Minibinder substitutions against the chemotaxis protein CheW

This site on CheW, from a gammaproteobacterium, posed a problem of mixed chemistry. Its strands and loops placed leucines and isoleucines among acidic and basic side chains, so a binder had to cover nonpolar surface without burying unpaired charges. All structures and binding outcomes here were predicted by a computer model, not measured.

Target sequence: METVRCLFIPTVSDNLLIPNAAIAEITNNVDPHPLKGRKKVPEWLLGTFEWREQVVPLISLEAINGEEIPAPTINTRIAVLKAHKKITKMPYMAIVTQKIPKLVTIYDEGIEHLGEDKEVKKIEAAHVLASGEPAVIPDLDEIEKMVLKHYT

Starting binder, 68 residues: MRRVTLAELEDAYEESLSAYIAFINALEELAADSGDEEAEAAIRSIDEDYFDFKDRFWRLVRRLRRQQ

Predicted structure:
Amino acid sequence: METVRCLFIPTVSDNLLIPNAAIAEITNNVDPHPLKGRKKVPEWLLGTFEWREQVVPLISLEAINGEEIPAPTINTRIAVLKAHKKITKMPYMAIVTQKIPKLVTIYDEGIEHLGEDKEVKKIEAAHVLASGEPAVIPDLDEIEKMVLKHYT
Amino acid sequence: MRRVTLAELEDAYEESLSAYIAFINALEELAADSGDEEAEAAIRSIDEDYFDFKDRFWRLVRRLRRQQ
Repeated sequence: METVRCLFIPTVSDNLLIPNAAIAEITNNVDPHPLKGRKKVPEWLLGTFEWREQVVPLISLEAINGEEIPAPTINTRIAVLKAHKKITKMPYMAIVTQKIPKLVTIYDEGIEHLGEDKEVKKIEAAHVLASGEPAVIPDLDEIEKMVLKHYT
Repeated sequence: MRRVTLAELEDAYEESLSAYIAFINALEELAADSGDEEAEAAIRSIDEDYFDFKDRFWRLVRRLRRQQ
């Protein structure tokens, strides 16, 4: 029986499911540097921060979905994601999480797609039940494309 | 006698991050079950301190890479 290790990553509205292989690190919250000199930076692109001597863009997925950017708490963390293989001149991007992510092991038959009756948002690849818990698989390729429009 | 490559070291580091997350998740569960506010604060402090450990580890890897 094959298994996939994933992280449940809580946002305000959703529980994201991301394969562990796509995650480079979970780190402490930071105040990002604004993208100076740019007139049309969307609200969801919070800025950049230095990680392992690289400049990494930081994103609010809540803001992409039209929600307010959550206020940071003592539980706030940053998940650094590896760029999707198809599209990268940006080796990493990062999202703000609302709690420390939870590590889960998903078995082959542990994921059930809910997509036929669910409206799928632009940055969502699928709505699923993962080991009986509702989750959203983000469309990391689409998110990367959106960031690249504003990040050079 | 086989020597560890930098890629193998990075893989081992990624596994340690997964193990750490599982450990911290278990601690969070125990603290929540008990309602012990001091335990919850201690967990967050440990997690913050672990970042400093990770930064020191990464600095060591960078130093060893320069010697290769």

The binder met the target with two helices. At each step a script made substitutions in the parent, meaning the best design so far, and the variant was compared with that parent.

Step 1. Given N25D/E48F/R62E, the binder was predicted to bind worse. No reliable pose emerged, so only the old contacts offered clues. Binder Asn25 had hydrogen-bonded to the backbone of target Pro101 and Leu103, and aspartate lacks its donor group. R62E turned a salt-bridge partner of target Glu53 into a like charge. Binder Glu48 had only grazed target Asn28.

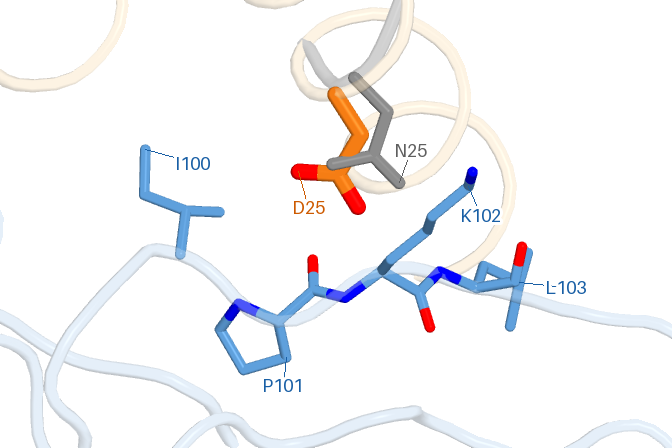
N25D overlaid on the parent's pose near target Ile100 to Leu103, with the old side chain gray, the new one orange and target residues blue. In every panel, a dashed line is a polar contact in that particular model; a bond that most other predictions lack is treated as absent in the text.

Step 2. Following R44E/F51R, the modelled complex was less stable, and its geometry was uncertain. Binder Arg44 had rested on target Ile74, and Phe51 on target Thr27 and Asn28. Trading that ring for a positive charge near target Arg77 may have hurt, though neither substitution was tested alone.

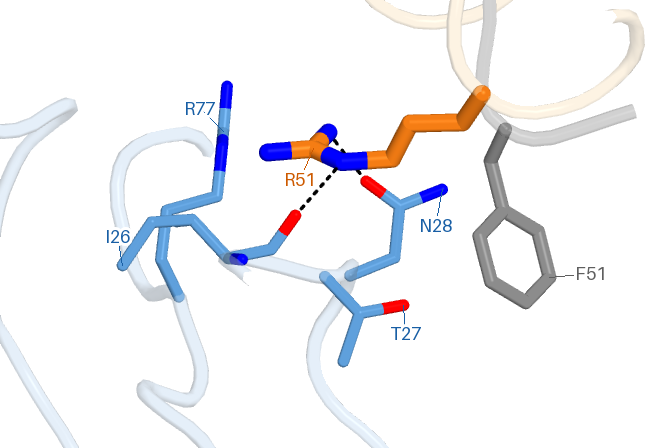
F51R with target Ile26, Thr27, Asn28 and Arg77.

Step 3. Carrying E28Y/R62E, the binder was impaired in predicted binding and could not be placed reliably. Binder Glu28 had made only marginal contact with target Ile100. As in step 1, the charge facing target Glu53 was reversed, making repulsion a plausible shared cause.

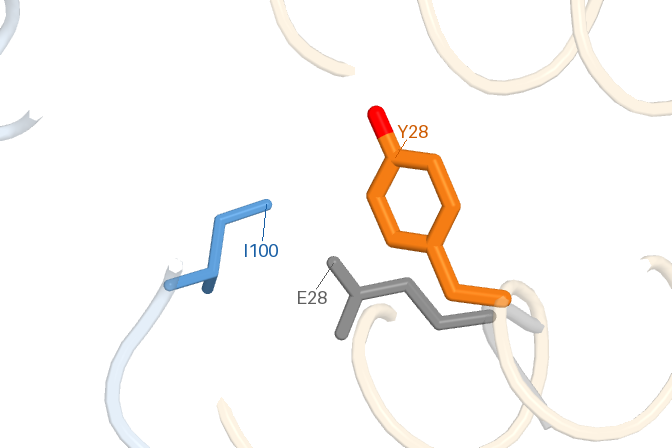
E28Y beside target Ile100.

Step 4. With L17R/R44E/Y50L/W58V, the binder was expected to bind worse. The model settled on no clear arrangement. Binder Leu17, Arg44 and Trp58 had lain against target Glu25, Ile74 and Arg52 respectively, while Tyr50 had no lasting contact. Two new charges and a much smaller side chain at 58 probably disturbed that packing.

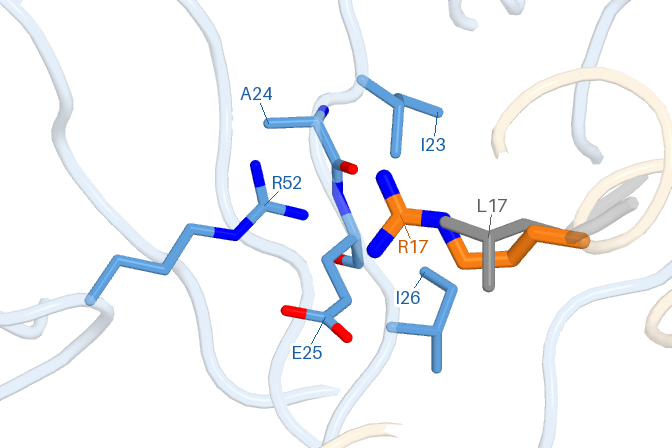
L17R overlaid on the parent's pose, with target Ile23 to Ile26 and Arg52.

Step 5. After I21W/N25I/D47E/W58N, the complex was predicted to be less stable, again without a dependable pose. Tryptophan may have been too bulky where binder Ile21 had met target Leu7 and Leu103, and isoleucine could not make the side-chain hydrogen bonds of binder Asn25. The other substitutions altered the partners of target Arg77 and Arg52.

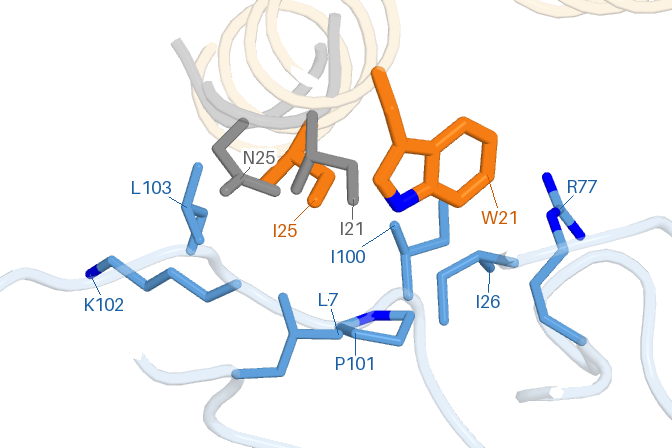
I21W and N25I with target Leu7, Ile26, Arg77 and Ile100 to Leu103.

Step 6. Bearing L17F/I21L, the binder improved on the parent in predicted binding. Binder Phe17 lay against target Ile26, whereas the leucine had touched target Glu25. Binder Leu21 kept the contacts with target Leu7 and Leu103. A closer nonpolar fit was the likely reason, and the pair was carried forward.

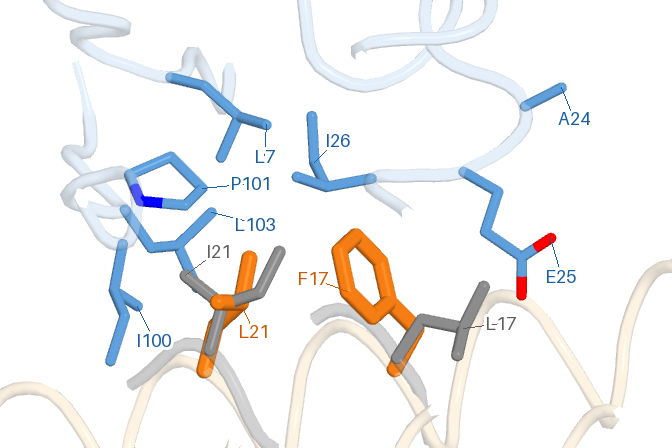
L17F and I21L with target Leu7, Glu25, Ile26 and Leu103.

Step 7. Given E14D/D47E, the binder was expected to bind worse, and its placement became doubtful. Binder Glu14 had formed a salt bridge with target Lys82, and binder Asp47 had paired with target Arg77 while touching Ile100. Both charges were conserved, which suggested that side-chain length mattered at one position or both.

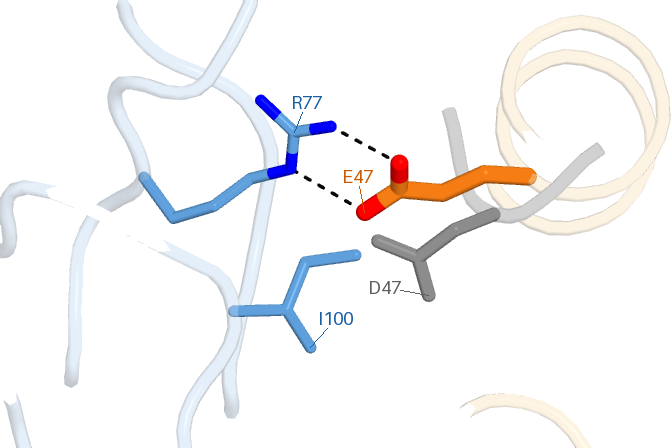
D47E with target Arg77 and Ile100.

Step 8. Following F51Q/W58V, the computed complex was less stable and had no well-defined pose. In this parent, binder Phe51 lay against target Glu25 and Trp58 against target Arg52. Losing both rings presumably removed broad surfaces that could cover the carbon portions of those charged side chains.

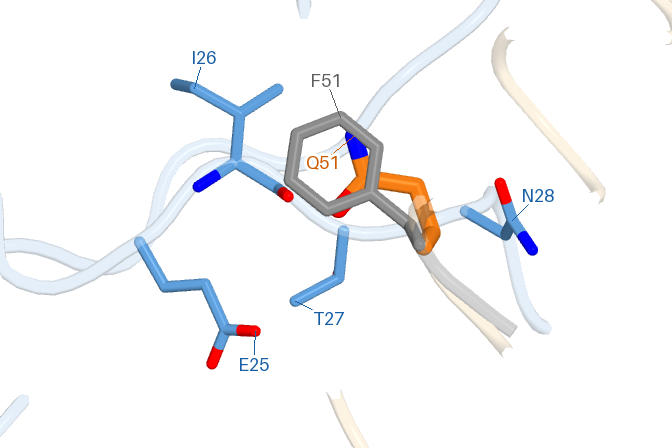
F51Q with target Glu25 to Asn28.

Step 9. Carrying A22K/R66E, the binder was about unchanged in predicted binding, and the parent was retained. Binder Lys22 only brushed target Leu103, as the alanine had. Position 66 lost its salt bridge to target Glu53, which therefore seemed dispensable. Elsewhere, binder Ser18 gained a hydrogen bond to target Arg5, and binder Tyr13 stopped leaning on target Glu25.

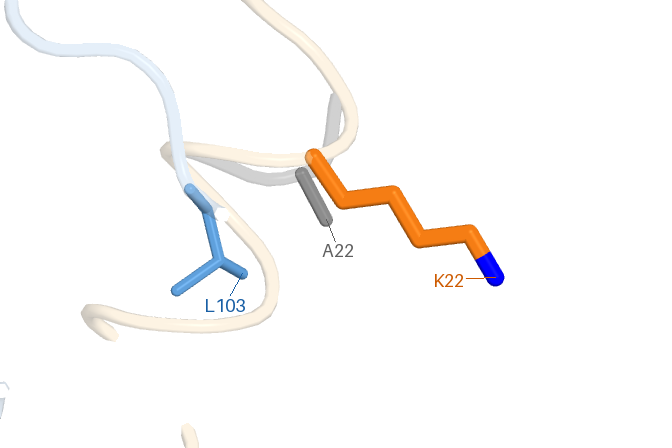
A22K beside target Leu103.

Step 10. With L21M/D47H/R66Q, the binder was predicted to bind far worse. No trustworthy pose was found. Histidine removed the acid that had paired with target Arg77, and flexible methionine replaced the leucine against target Leu7 and Leu103. Since step 9 had tolerated losing binder Arg66, these two were the likelier causes.

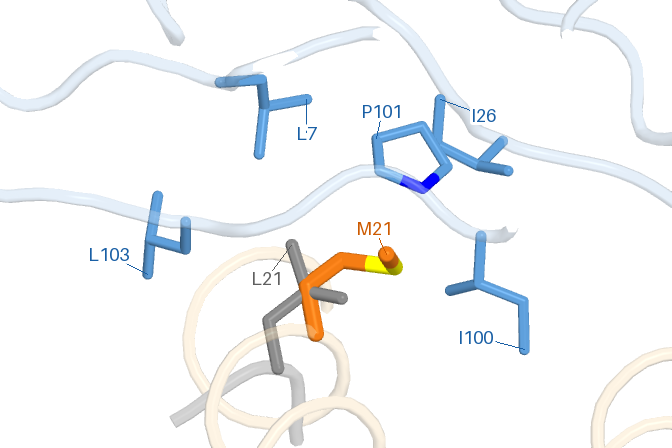
L21M with target Leu7, Ile26, Ile100, Pro101 and Leu103.

Step 11. After R44Q, the modelled complex was more stable. Binder Gln44 kept the arginine's contact with target Ile74, added one with Asn75, and hydrogen-bonded to target Arg77 through both side chain and backbone. A neutral amide probably suited the neighborhood of Arg77 better than a second positive charge. This variant became the parent.

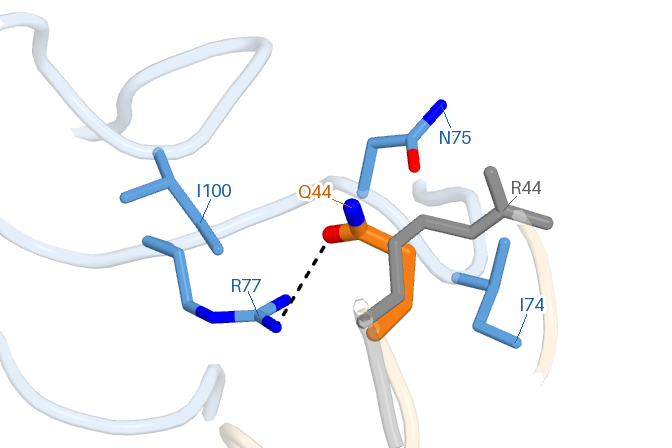
R44Q with target Ile74, Asn75, Arg77 and Ile100.

Step 12. Bearing E14D/S18W/E29D/D33E, the binder was improved in predicted binding, and all four were kept. Binder Trp18 exchanged the serine's hydrogen bond to target Asn20 for broad contact with target Leu7, Asn20, Ile23 and Leu103. Binder Asp14 paired with target Arg52 in place of Lys82, Asp29 gained a salt bridge to target Lys102, and Glu33 stayed clear of the interface. Binder Gln44 lost some contacts. The added nonpolar burial and ion pair plausibly outweighed this, and the tolerance of E14D cast suspicion on D47E in step 7.

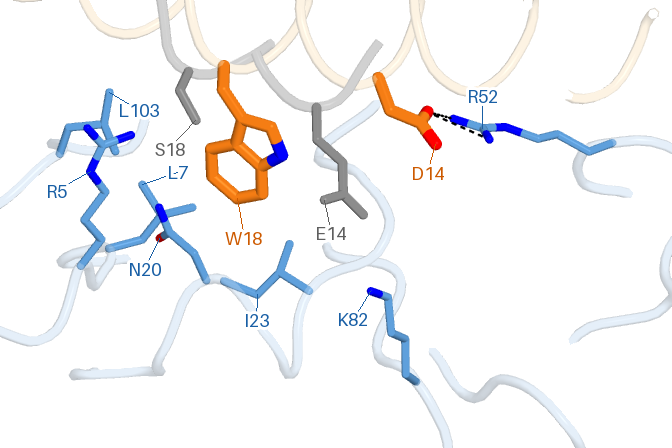
S18W and E14D with target Leu7, Asn20, Ile23, Arg52, Lys82 and Leu103.

Step 13. Given A22E/L30A, the binder was expected to bind better, and this variant became the parent. Binder Glu22 formed a salt bridge with target Arg5 and settled against Leu103, which the alanine had only skimmed. Lysine here had brought no evident gain, consistent with a preference for an acid. Position 30 made no steady contact before or after. Binder Lys54 shifted from target Glu25 and Ile26 to Thr27 and Asn28.

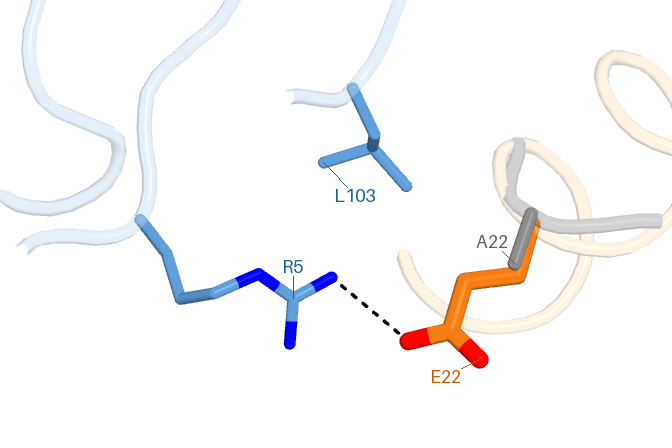
A22E with target Arg5 and Leu103.

Step 14. Following E8R/E37P/D49G/D55K, the predicted complex was more stable, and the set was carried forward. None of these positions held a steady target contact, so direct interactions did not explain the result. Removing four acids, or placing proline in the binder's loop, may have acted indirectly. Binder Gln44 gained hydrogen bonds to target Asn75 and Arg77, and binder Lys54 regained target Glu25, while a few other contacts lapsed.

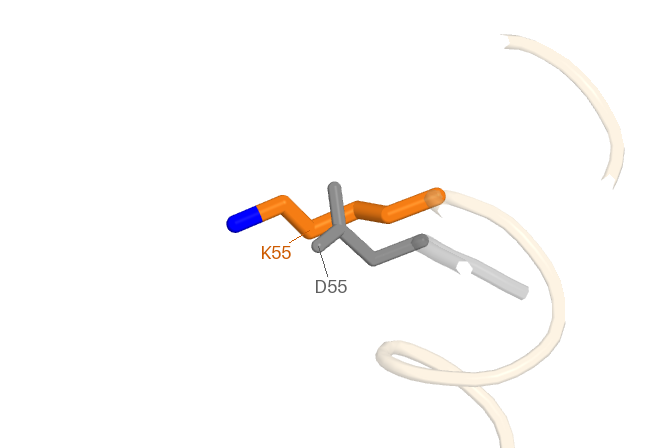
D55K, with no target residue near enough to be drawn.

Step 15. Carrying F51Q/K54Q, the binder was impaired in predicted binding. Binder Gln51 still touched target Asn28, as the ring had. Binder Gln54, however, lost the lysine's salt bridge to target Glu25 and its hydrogen bond to the backbone of target Ile26, leaving only glancing contacts. That loss was the most visible explanation, although F51Q may have contributed.

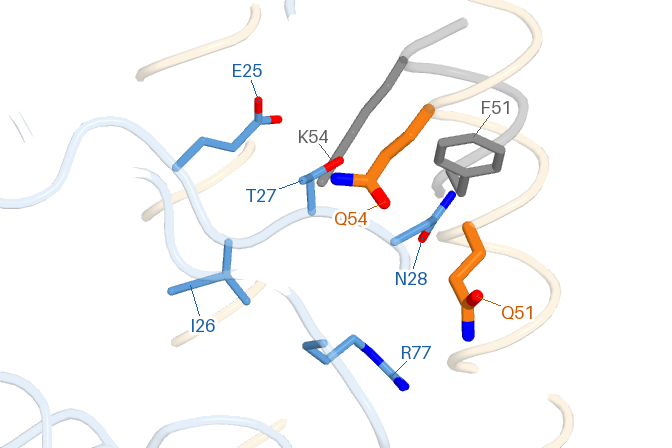
F51Q and K54Q with target Glu25 to Asn28 and Arg77.

Step 16. With F51Y/R56S, the binder was predicted to bind about as well as the parent, which stayed in place. Binder Tyr51 rested on target Asn28 just as phenylalanine had, and its hydroxyl found no partner on the target. Position 56 remained outside the interface.

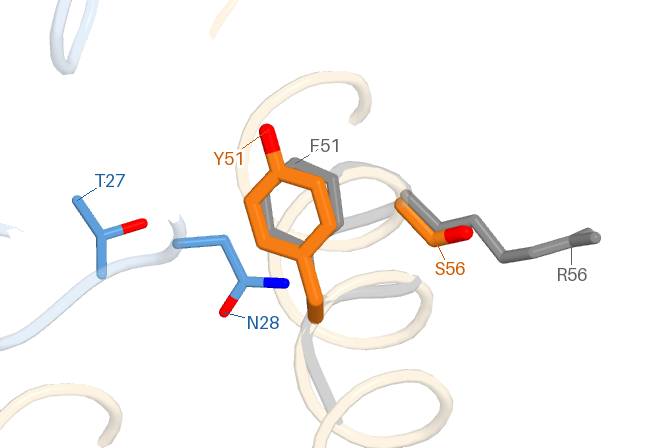
F51Y and R56S, with target Thr27 and Asn28.

Step 17. After Y20H/E48F/F51Y, the computed complex was more stable, and the substitutions were kept. Binder Phe48 lay against target Ile74 and Arg77, where the glutamate had held no steady contact. Binder Tyr51 now reached target Thr27 and Arg77 as well as Asn28, and hydrogen-bonded to Arg77. Position 20 of the binder stayed out of contact. Because F51Y had brought no gain in step 16, Phe48 may have helped directly or by positioning the tyrosine.

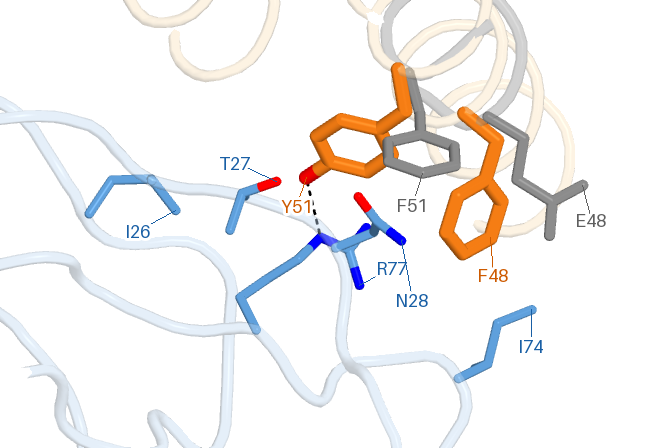
E48F and F51Y with target Thr27, Asn28, Ile74 and Arg77.

The step 17 variant was the best overall. It combined steps 6, 11, 12, 13, 14 and 17, had a confidently modelled interface, and was predicted to bind far better than the starting design.

Final binder: MRRVTLARLEDAYDESFWAHLEFINALEDAAAESGDPEAEAAIQSIDFGYYDFKKRFWRLVRRLRRQQ

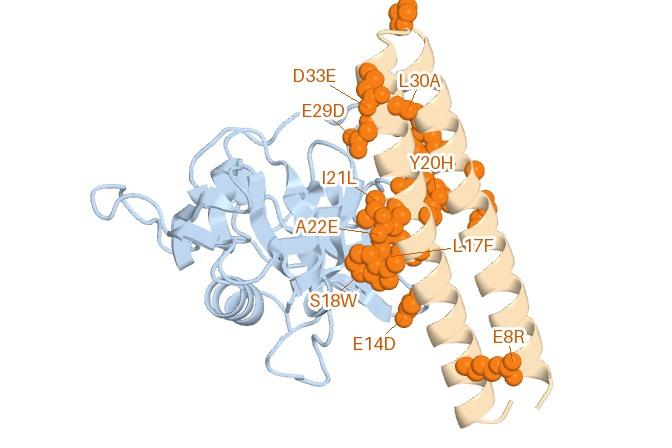
The final complex, with the target pale blue, the binder pale orange and side chains that differ from the start as orange spheres.

On the first helix, the predictions favored a nonpolar core: binder Phe17 against target Glu25 and Ile26, and Trp18 and Leu21 over target Leu7 and Leu103. Beside it, binder Asn25 supplied an amide for the backbone of target Pro101 and Leu103. Acids at binder positions 14, 22 and 29 matched target Arg52, Arg5 and Lys102.

On the second helix, they favored surrounding target Arg77 with a neutral amide at binder position 44, a short acid at 47 and aromatic rings at 48 and 51. Binder Lys54 and Arg62 provided positive partners for target Glu25 and Glu53, and Trp58 covered target Arg52.

The predictions disfavored variants that replaced binder Asn25, Asp47, Lys54 or Trp58, removed the ring at 51, put tryptophan or methionine at 21, or placed an acid at 44 or 62. Each of these came with other substitutions, so they stood as cautions rather than individually established effects.